# Tuning a nanobody against a DUF1413 protein

The target, a bacterial DUF1413 domain-containing protein: MDKKIESLLNKAIDETKRLPSGTTFRLTRLFEPNYLDQHLNKDERKELEAAYFIAYKNGTIKDIEFKKGYMNNRSEYIKL

The starting binder, a nanobody numbered sequentially along its chain: EVQLVESGGGLVQAGGSLRLSCVASGIIVGDEILAWYRQPPGNERDWVATIFGSLTDAADSVKGRFTVSRDNAKNTLYLQMNSLEPEDTATYYCWDLWHDIWGQGTLVTVSS

Predicted complex (target, then binder):
């Protein structure tokens, strides 16, 4: 995994812990406004989405549930 | 229209191997988050493995025995299943996360 994506994944994992229960969110919620659009190209954005989903499935990210995916390559979760 | 079609299921003795295929149309498998799930008889669908590009991971219960891979030229996702156990008996499905599309499933039966 790219070092840039790994760093962003770790930051996203930490921010997920701070979300209030019942929060429905996408990855952009876990960063400063527009940060991902300004610093990632389309392929990097997809890689971060995939890395986050994989971390959710393998148990690295706790207390969330996948809600649905969108054809604009974004995923939605809920904090439990 | 996005379609996923699984094949390669069948009856195998414990300790055996099978390779499942998922042929995709309407998407490029290298551009999607794709996963294998399985549904044991009378149970819910369980996550097996996910792939995106070179990123892969699998459920603890199948790690070291199952490997997910793809062939971009054939637009096909694979699940190589080794050291099969009766508990691996299930209908196996491939799934596209962003399109929320499932294949029809392929049945794997592992006998003692």

The site centers on a helical face of the target, with Lys46 and Glu47 at one end, Ala50, Phe53 and Ile54 in the middle, and Lys57 and Asn58 beyond. The binder covers it mainly with CDR2 and framework Trp47, while CDR3 also reaches the target's strand residue Phe66 and a nearby loop.

Every structure and every effect on binding here is computed rather than measured.

## Round 1

Problem: Give me a call on Leu97Pro: keep, cut, or indifferent?

Solution: Cut; predicted binding worsens sharply. Leu97 in CDR3 rests on target Phe53 and Phe66, but proline yields no reliable pose. Its ring may distort the backbone and cover these aromatics poorly.

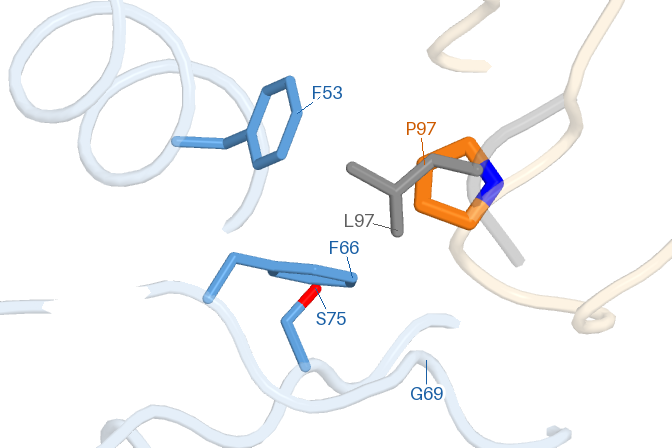
Leu97Pro near target Phe53 and Phe66, with the old side chain gray, the new one orange and target residues blue. Each close-up shows one of several predicted models, with close polar atoms joined by dashes; a bond that most other predictions lack is treated as absent in the text.

## Round 2

Problem: What would you expect from Phe52His?

Solution: Expect much weaker binding. Phe52 in CDR2 lies against target Lys46, Glu47 and Ala50; with histidine, the complex becomes uncertain. A smaller, more polar ring probably suits their hydrocarbon portions less well.

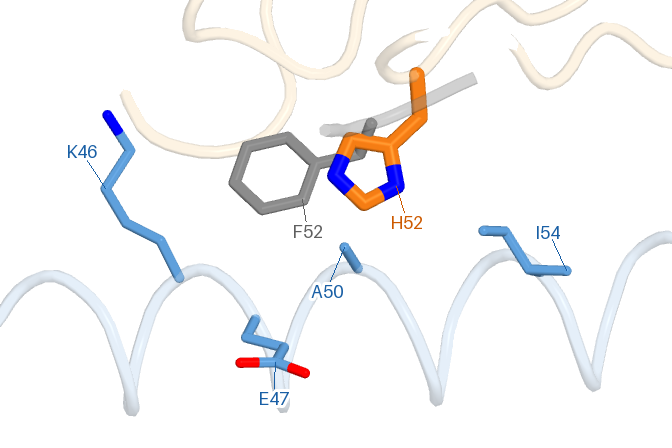
Phe52His beside target Lys46, Glu47 and Ala50.

## Round 3

Problem: Suppose Asp31Tyr and Leu55Gly are present. Does the binder become poorer?

Solution: Yes, far poorer in the prediction, with no dependable pose. Asp31 in CDR1 grazes target Lys46, and Leu55 in CDR2 contacts target Met1, Glu47 and Ala51. Glycine removes that side chain, but either substitution could be responsible.

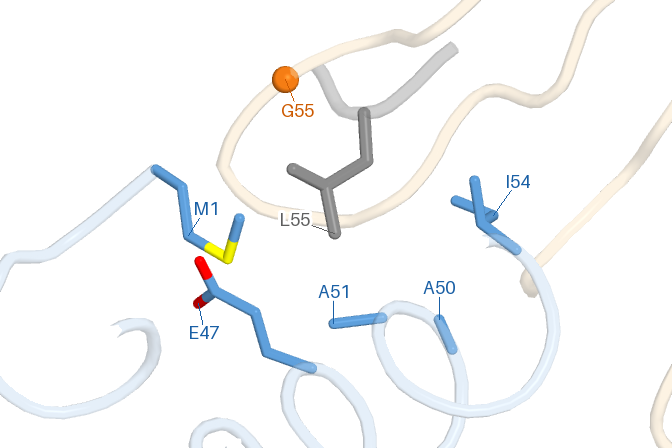
Leu55Gly near target Met1, Glu47 and Ala51.

## Round 4

Problem: Might Trp95Val with Leu97Lys make this a weaker binder?

Solution: Yes, it is predicted to be much weaker, and its placement is unresolved. Both original CDR3 residues cover target Phe53 and Phe66. Shrinking one and charging the other plausibly spoils this hydrophobic cluster, though their effects cannot be separated.

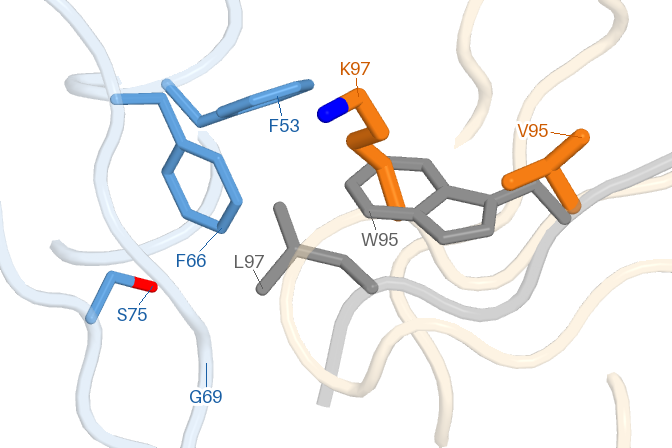
Trp95Val and Leu97Lys, laid onto the earlier pose, near target Phe53 and Phe66.

## Round 5

Problem: Does Leu97Val do anything to binding at all?

Solution: Yes, it strengthens predicted binding and joins the running best. Valine retains leucine's contacts with target Phe53 and Phe66. Binder Ile33 now reaches target Phe53, while binder Trp98 gains packing on target Arg74 and a backbone-to-backbone hydrogen bond with target Tyr70. The benefit may come from neighbors settling differently.

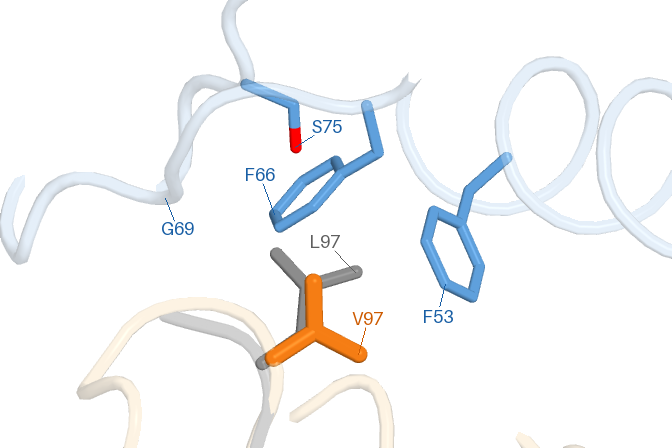
Leu97Val beside target Phe53 and Phe66.

## Round 6

Problem: Will Trp98Thr let the binder engage the target more strongly?

Solution: No, far less strongly in the model, which finds no convincing pose. Trp98 in CDR3 spans target Lys46, Glu49, Asn73 and Arg74, and hydrogen-bonds to target Tyr70 and Ser75. Threonine is probably too small to bridge helix and loop.

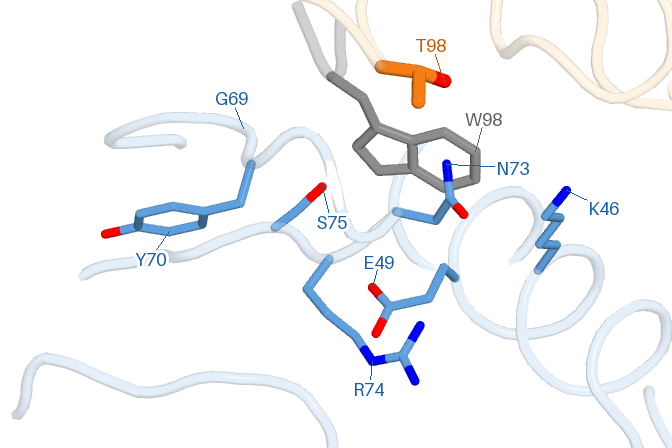
Trp98Thr, laid onto the earlier pose, near target Lys46, Glu49, Asn73 and Arg74.

## Round 7

Problem: Your call on Leu55Val: keep, cut, or indifferent?

Solution: Cut; computed binding drops steeply. Leu55 nestles against target Met1 and Ala51, whereas valine leaves the docking uncertain. Although equally nonpolar in kind, it is shorter and branches at the backbone, so shape may matter here.

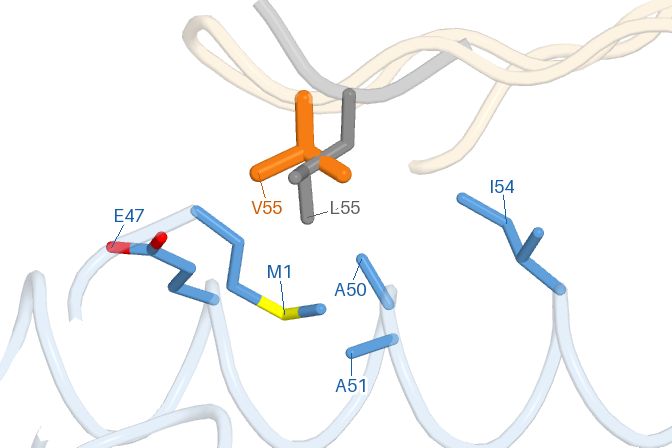
Leu55Val near target Met1 and Ala51.

## Round 8

Problem: What would you expect if His99Phe were applied?

Solution: Expect binding to be far weaker. His99 in CDR3 leans on target Met71, and phenylalanine gives no trustworthy pose. Aromatic rings often pair well with methionine, so this contact does not explain the result.

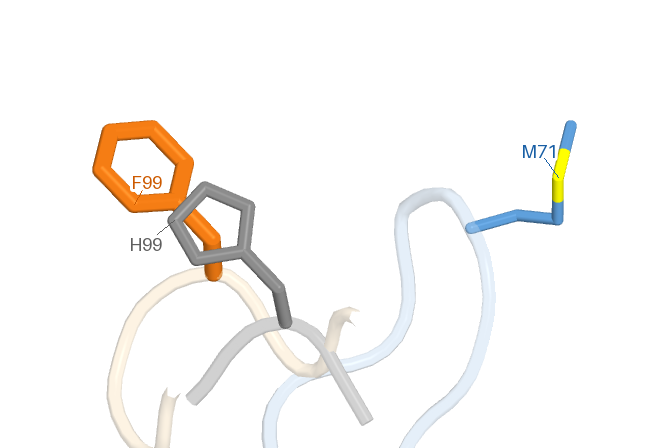
His99Phe beside target Met71.

## Round 9

Problem: Suppose Asp31Tyr is present alone. Is the binder poorer?

Solution: Yes, predicted to be much poorer, without a settled pose. Asp31 only brushes target Lys46 and Asn73, but tyrosine adds bulk and removes a negative charge near the lysine, either of which might hurt. This substitution alone could account for round 3.

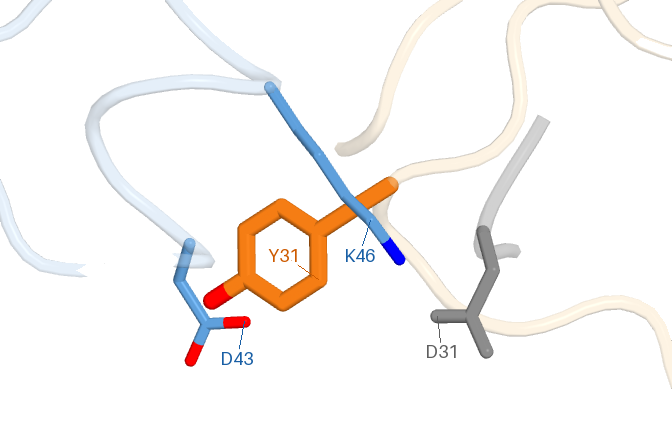
Asp31Tyr near target Asp43 and Lys46.

## Round 10

Problem: Can you tell me whether Phe52Met with His99Thr weakens the binder?

Solution: Yes, greatly, according to a prediction that cannot place it reliably. The pair removes the rings facing target Lys46, Glu47 and Ala50 (from position 52) and target Met71 (from 99). Either loss could matter.

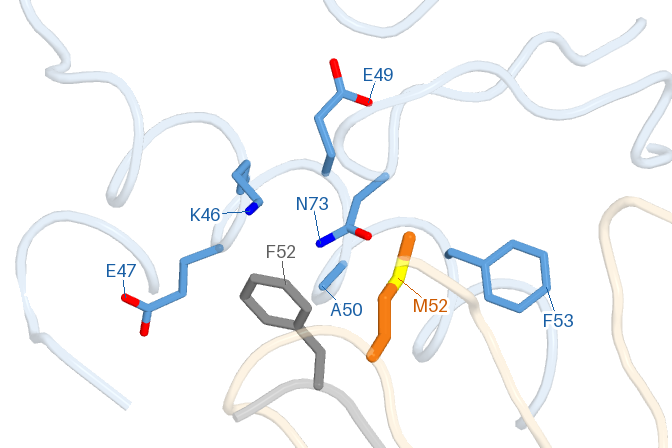
Phe52Met near target Lys46, Glu47 and Ala50.

## Round 11

Problem: Does Asp57Pro affect binding at all?

Solution: Yes, it severely weakens predicted binding. Asp57 in CDR2 contacts target Ile54 and hydrogen-bonds to target Asn58; with proline, no clear pose emerges. Proline cannot form that side-chain bond and may also force an unsuitable backbone shape.

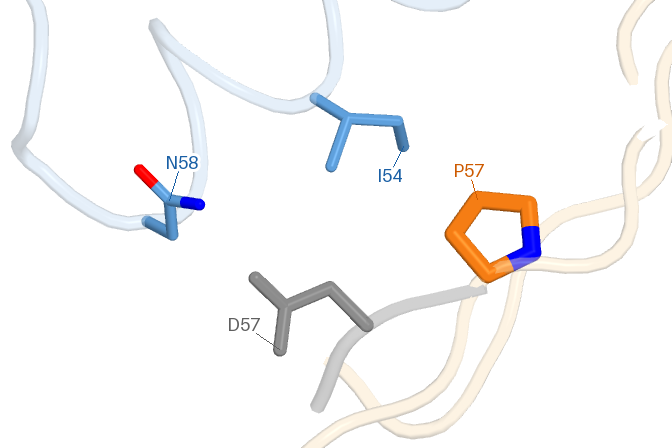
Asp57Pro beside target Ile54 and Asn58.

## Round 12

Problem: Will Phe52Tyr with Asp57Gly give a stronger grip?

Solution: Yes, a stronger one is predicted, and both enter the running best. Tyr52 preserves the packing on target Lys46, Glu47 and Ala50. Gly57 only skims target Ile54 and gives up the bond to target Asn58, while binder Trp98 loses target Tyr70 and Arg74.

These contacts do not explain the gain, and neither substitution can claim it alone. The Asn58 bond is evidently dispensable here, suggesting that proline's trouble in round 11 is its rigidity.

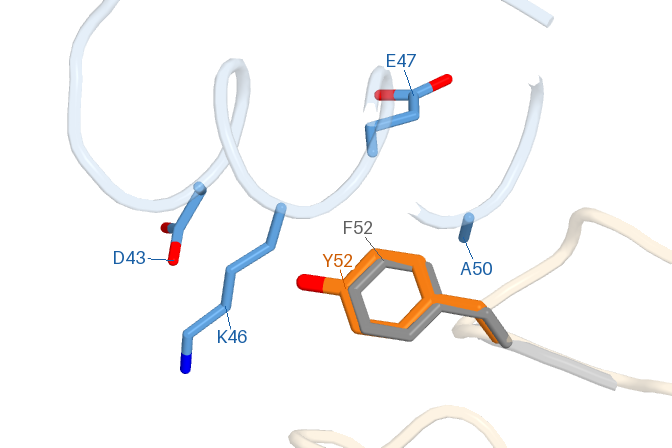
Phe52Tyr near target Asp43, Lys46, Glu47 and Ala50.

## Round 13

Problem: Keep, cut, or indifferent on Tyr52Phe with Thr56Tyr?

Solution: Indifferent; predicted binding is about flat, so the running best stands. Either ring at 52 covers target Lys46, Glu47 and Ala50, and either residue at 56, in CDR2, scarcely reaches target Ile54. The hydroxyl at 52 seems optional, unless the substitutions offset each other.

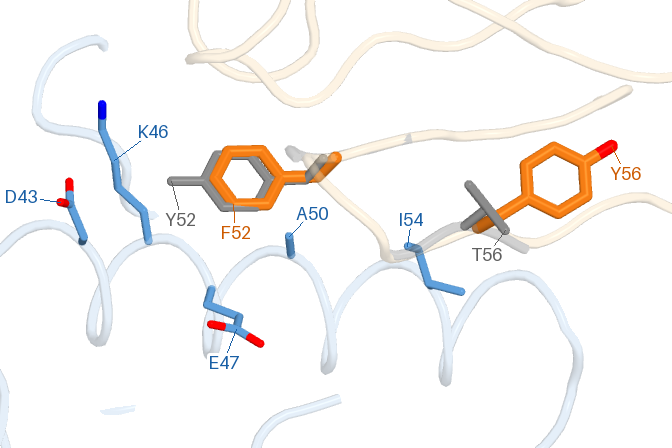
Tyr52Phe and Thr56Tyr near target Lys46, Glu47, Ala50 and Ile54.

## Round 14

Problem: What would you expect from Trp98Phe with His99Leu?

Solution: Expect roughly unchanged binding; neither is carried forward. Phe98 keeps target Glu49 and Asn73 and adds Arg74, but loses Lys46 and the Ser75 hydrogen bond. Leu99 lets go of target Met71.

Binder Asp31, Ile33 and Tyr52 gain contacts along the helix, while Tyr37 and Thr50 lose some, so the changes may balance. A smaller aromatic at 98 appears workable in this pairing.

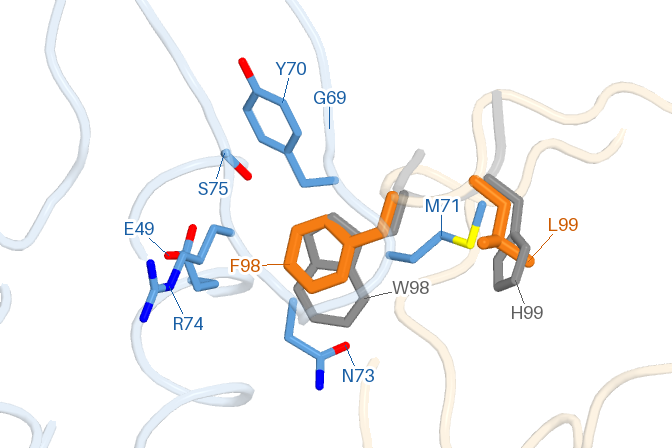
Trp98Phe and His99Leu near target Glu49, Met71, Asn73 and Arg74.

## Round 15

Problem: Suppose Leu55Phe is present. Does the binder become poorer?

Solution: Yes, far poorer as modelled. Phenylalanine still touches target Met1 but trades Ala51 for Glu47. The rigid ring may be unable to sit against the small alanine as leucine does.

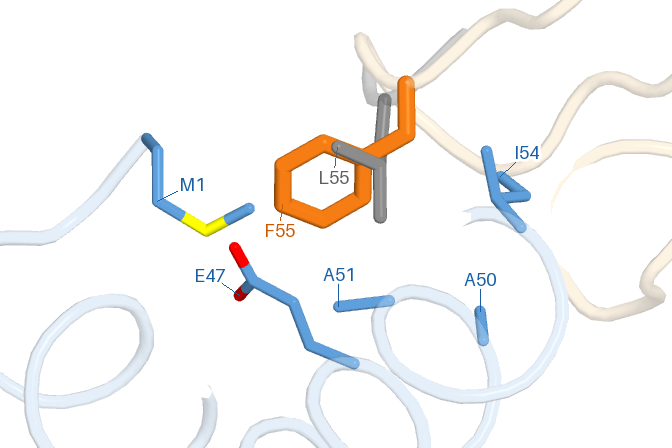
Leu55Phe near target Met1, Glu47 and Ala51.

## Round 16

Problem: I wonder, does Thr50Glu make this a weaker binder?

Solution: Yes, much weaker by prediction, with no credible pose. Thr50 in CDR2 sits against target Phe53 and Ile54. Glutamate would probably bury a longer, charged side chain on that nonpolar surface, a costly thing to do.

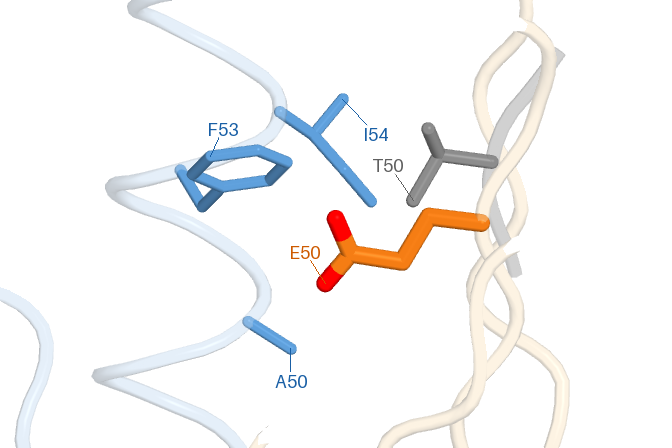
Thr50Glu beside target Phe53 and Ile54.

## Round 17

Problem: Does Val97Phe do anything to binding?

Solution: Yes, it strengthens computed binding and becomes part of the running best. Phenylalanine keeps target Phe53 and Phe66 and extends to Ser75, plausibly filling out the aromatic cluster. Since both valine and phenylalanine bring gains here, size alone is not the explanation.

Binder Asp31 gains a backbone hydrogen bond to target Lys46, and binder Ile33 and Trp47 reach target Glu49 and Ile54, respectively. In exchange, binder Tyr37, Thr50 and Trp98 release target Lys57, Phe53 and Lys46, in that order.

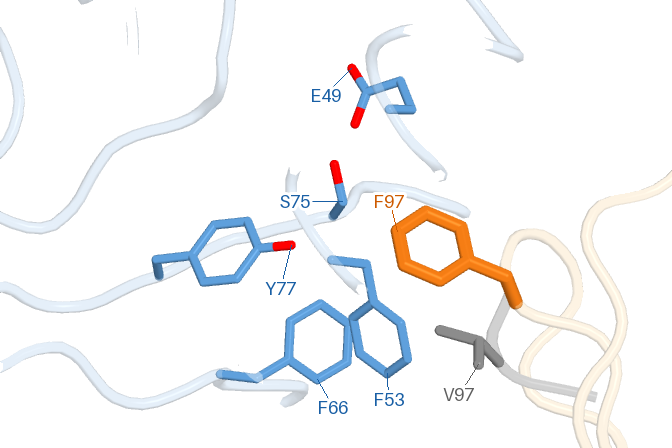
Val97Phe near target Phe53, Phe66 and Ser75.

## Round 18

Problem: Will Leu55Tyr let the binder hold the target more strongly?

Solution: No, less strongly in the prediction, so leucine stays. Tyrosine retains target Ala50, Ala51 and Ile54 but loses Met1. As with valine and phenylalanine, its shape seems to fit this patch less well.

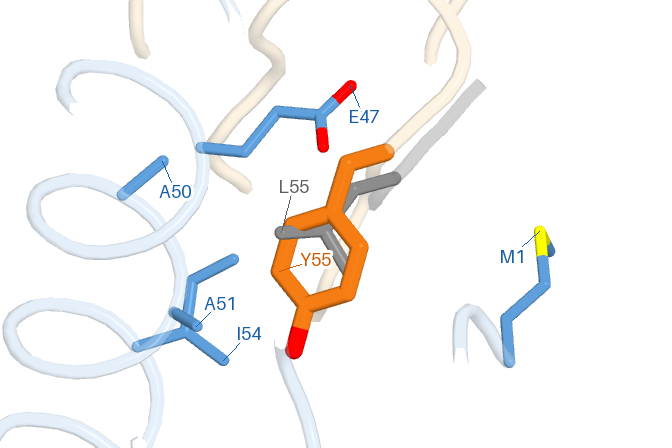
Leu55Tyr near target Met1, Ala50, Ala51 and Ile54.

## What this target wants

The best design overall carries Phe52Tyr, Asp57Gly and Leu97Phe: EVQLVESGGGLVQAGGSLRLSCVASGIIVGDEILAWYRQPPGNERDWVATIYGSLTGAADSVKGRFTVSRDNAKNTLYLQMNSLEPEDTATYYCWDFWHDIWGQGTLVTVSS

It is predicted to bind far better than the start, with a confidently modelled interface.

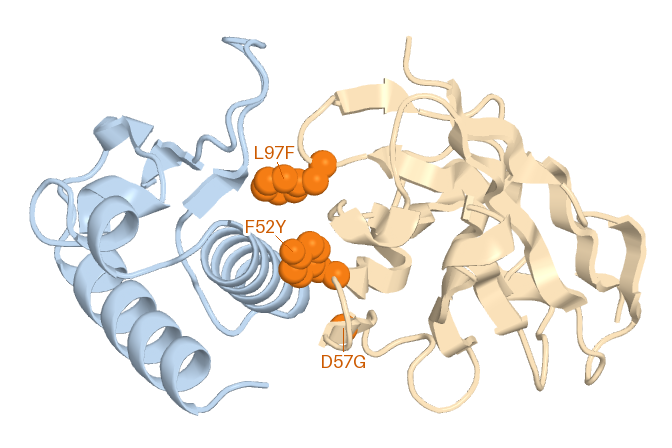
The whole final complex, with the target pale blue, the binder pale orange and side chains that differ from the start as orange spheres.

The predictions favor hydrophobic cover for target Phe53 and Phe66, supplied by binder Trp95 and, best among those tried, phenylalanine at 97. Along the helix, they favor tyrosine or phenylalanine at binder 52 over target Lys46 and Glu47, leucine at 55 against target Met1 and Ala51, and small, uncharged Thr50 against target Ile54. Binder 98 appears to need an aromatic side chain beside target Asn73, while 57 accepts glycine.

Polar contacts edge this core: binder Tyr52 hydrogen-bonds to target Asp43, binder Asp31 makes a backbone hydrogen bond with target Lys46, and binder Asp100 forms a salt bridge with target Lys68.

The predictions disfavor proline at binder 57 or 97, charge against the nonpolar patch, histidine at 52, threonine at 98, every tested replacement of Leu55, and added aromatic bulk at 31 or 99.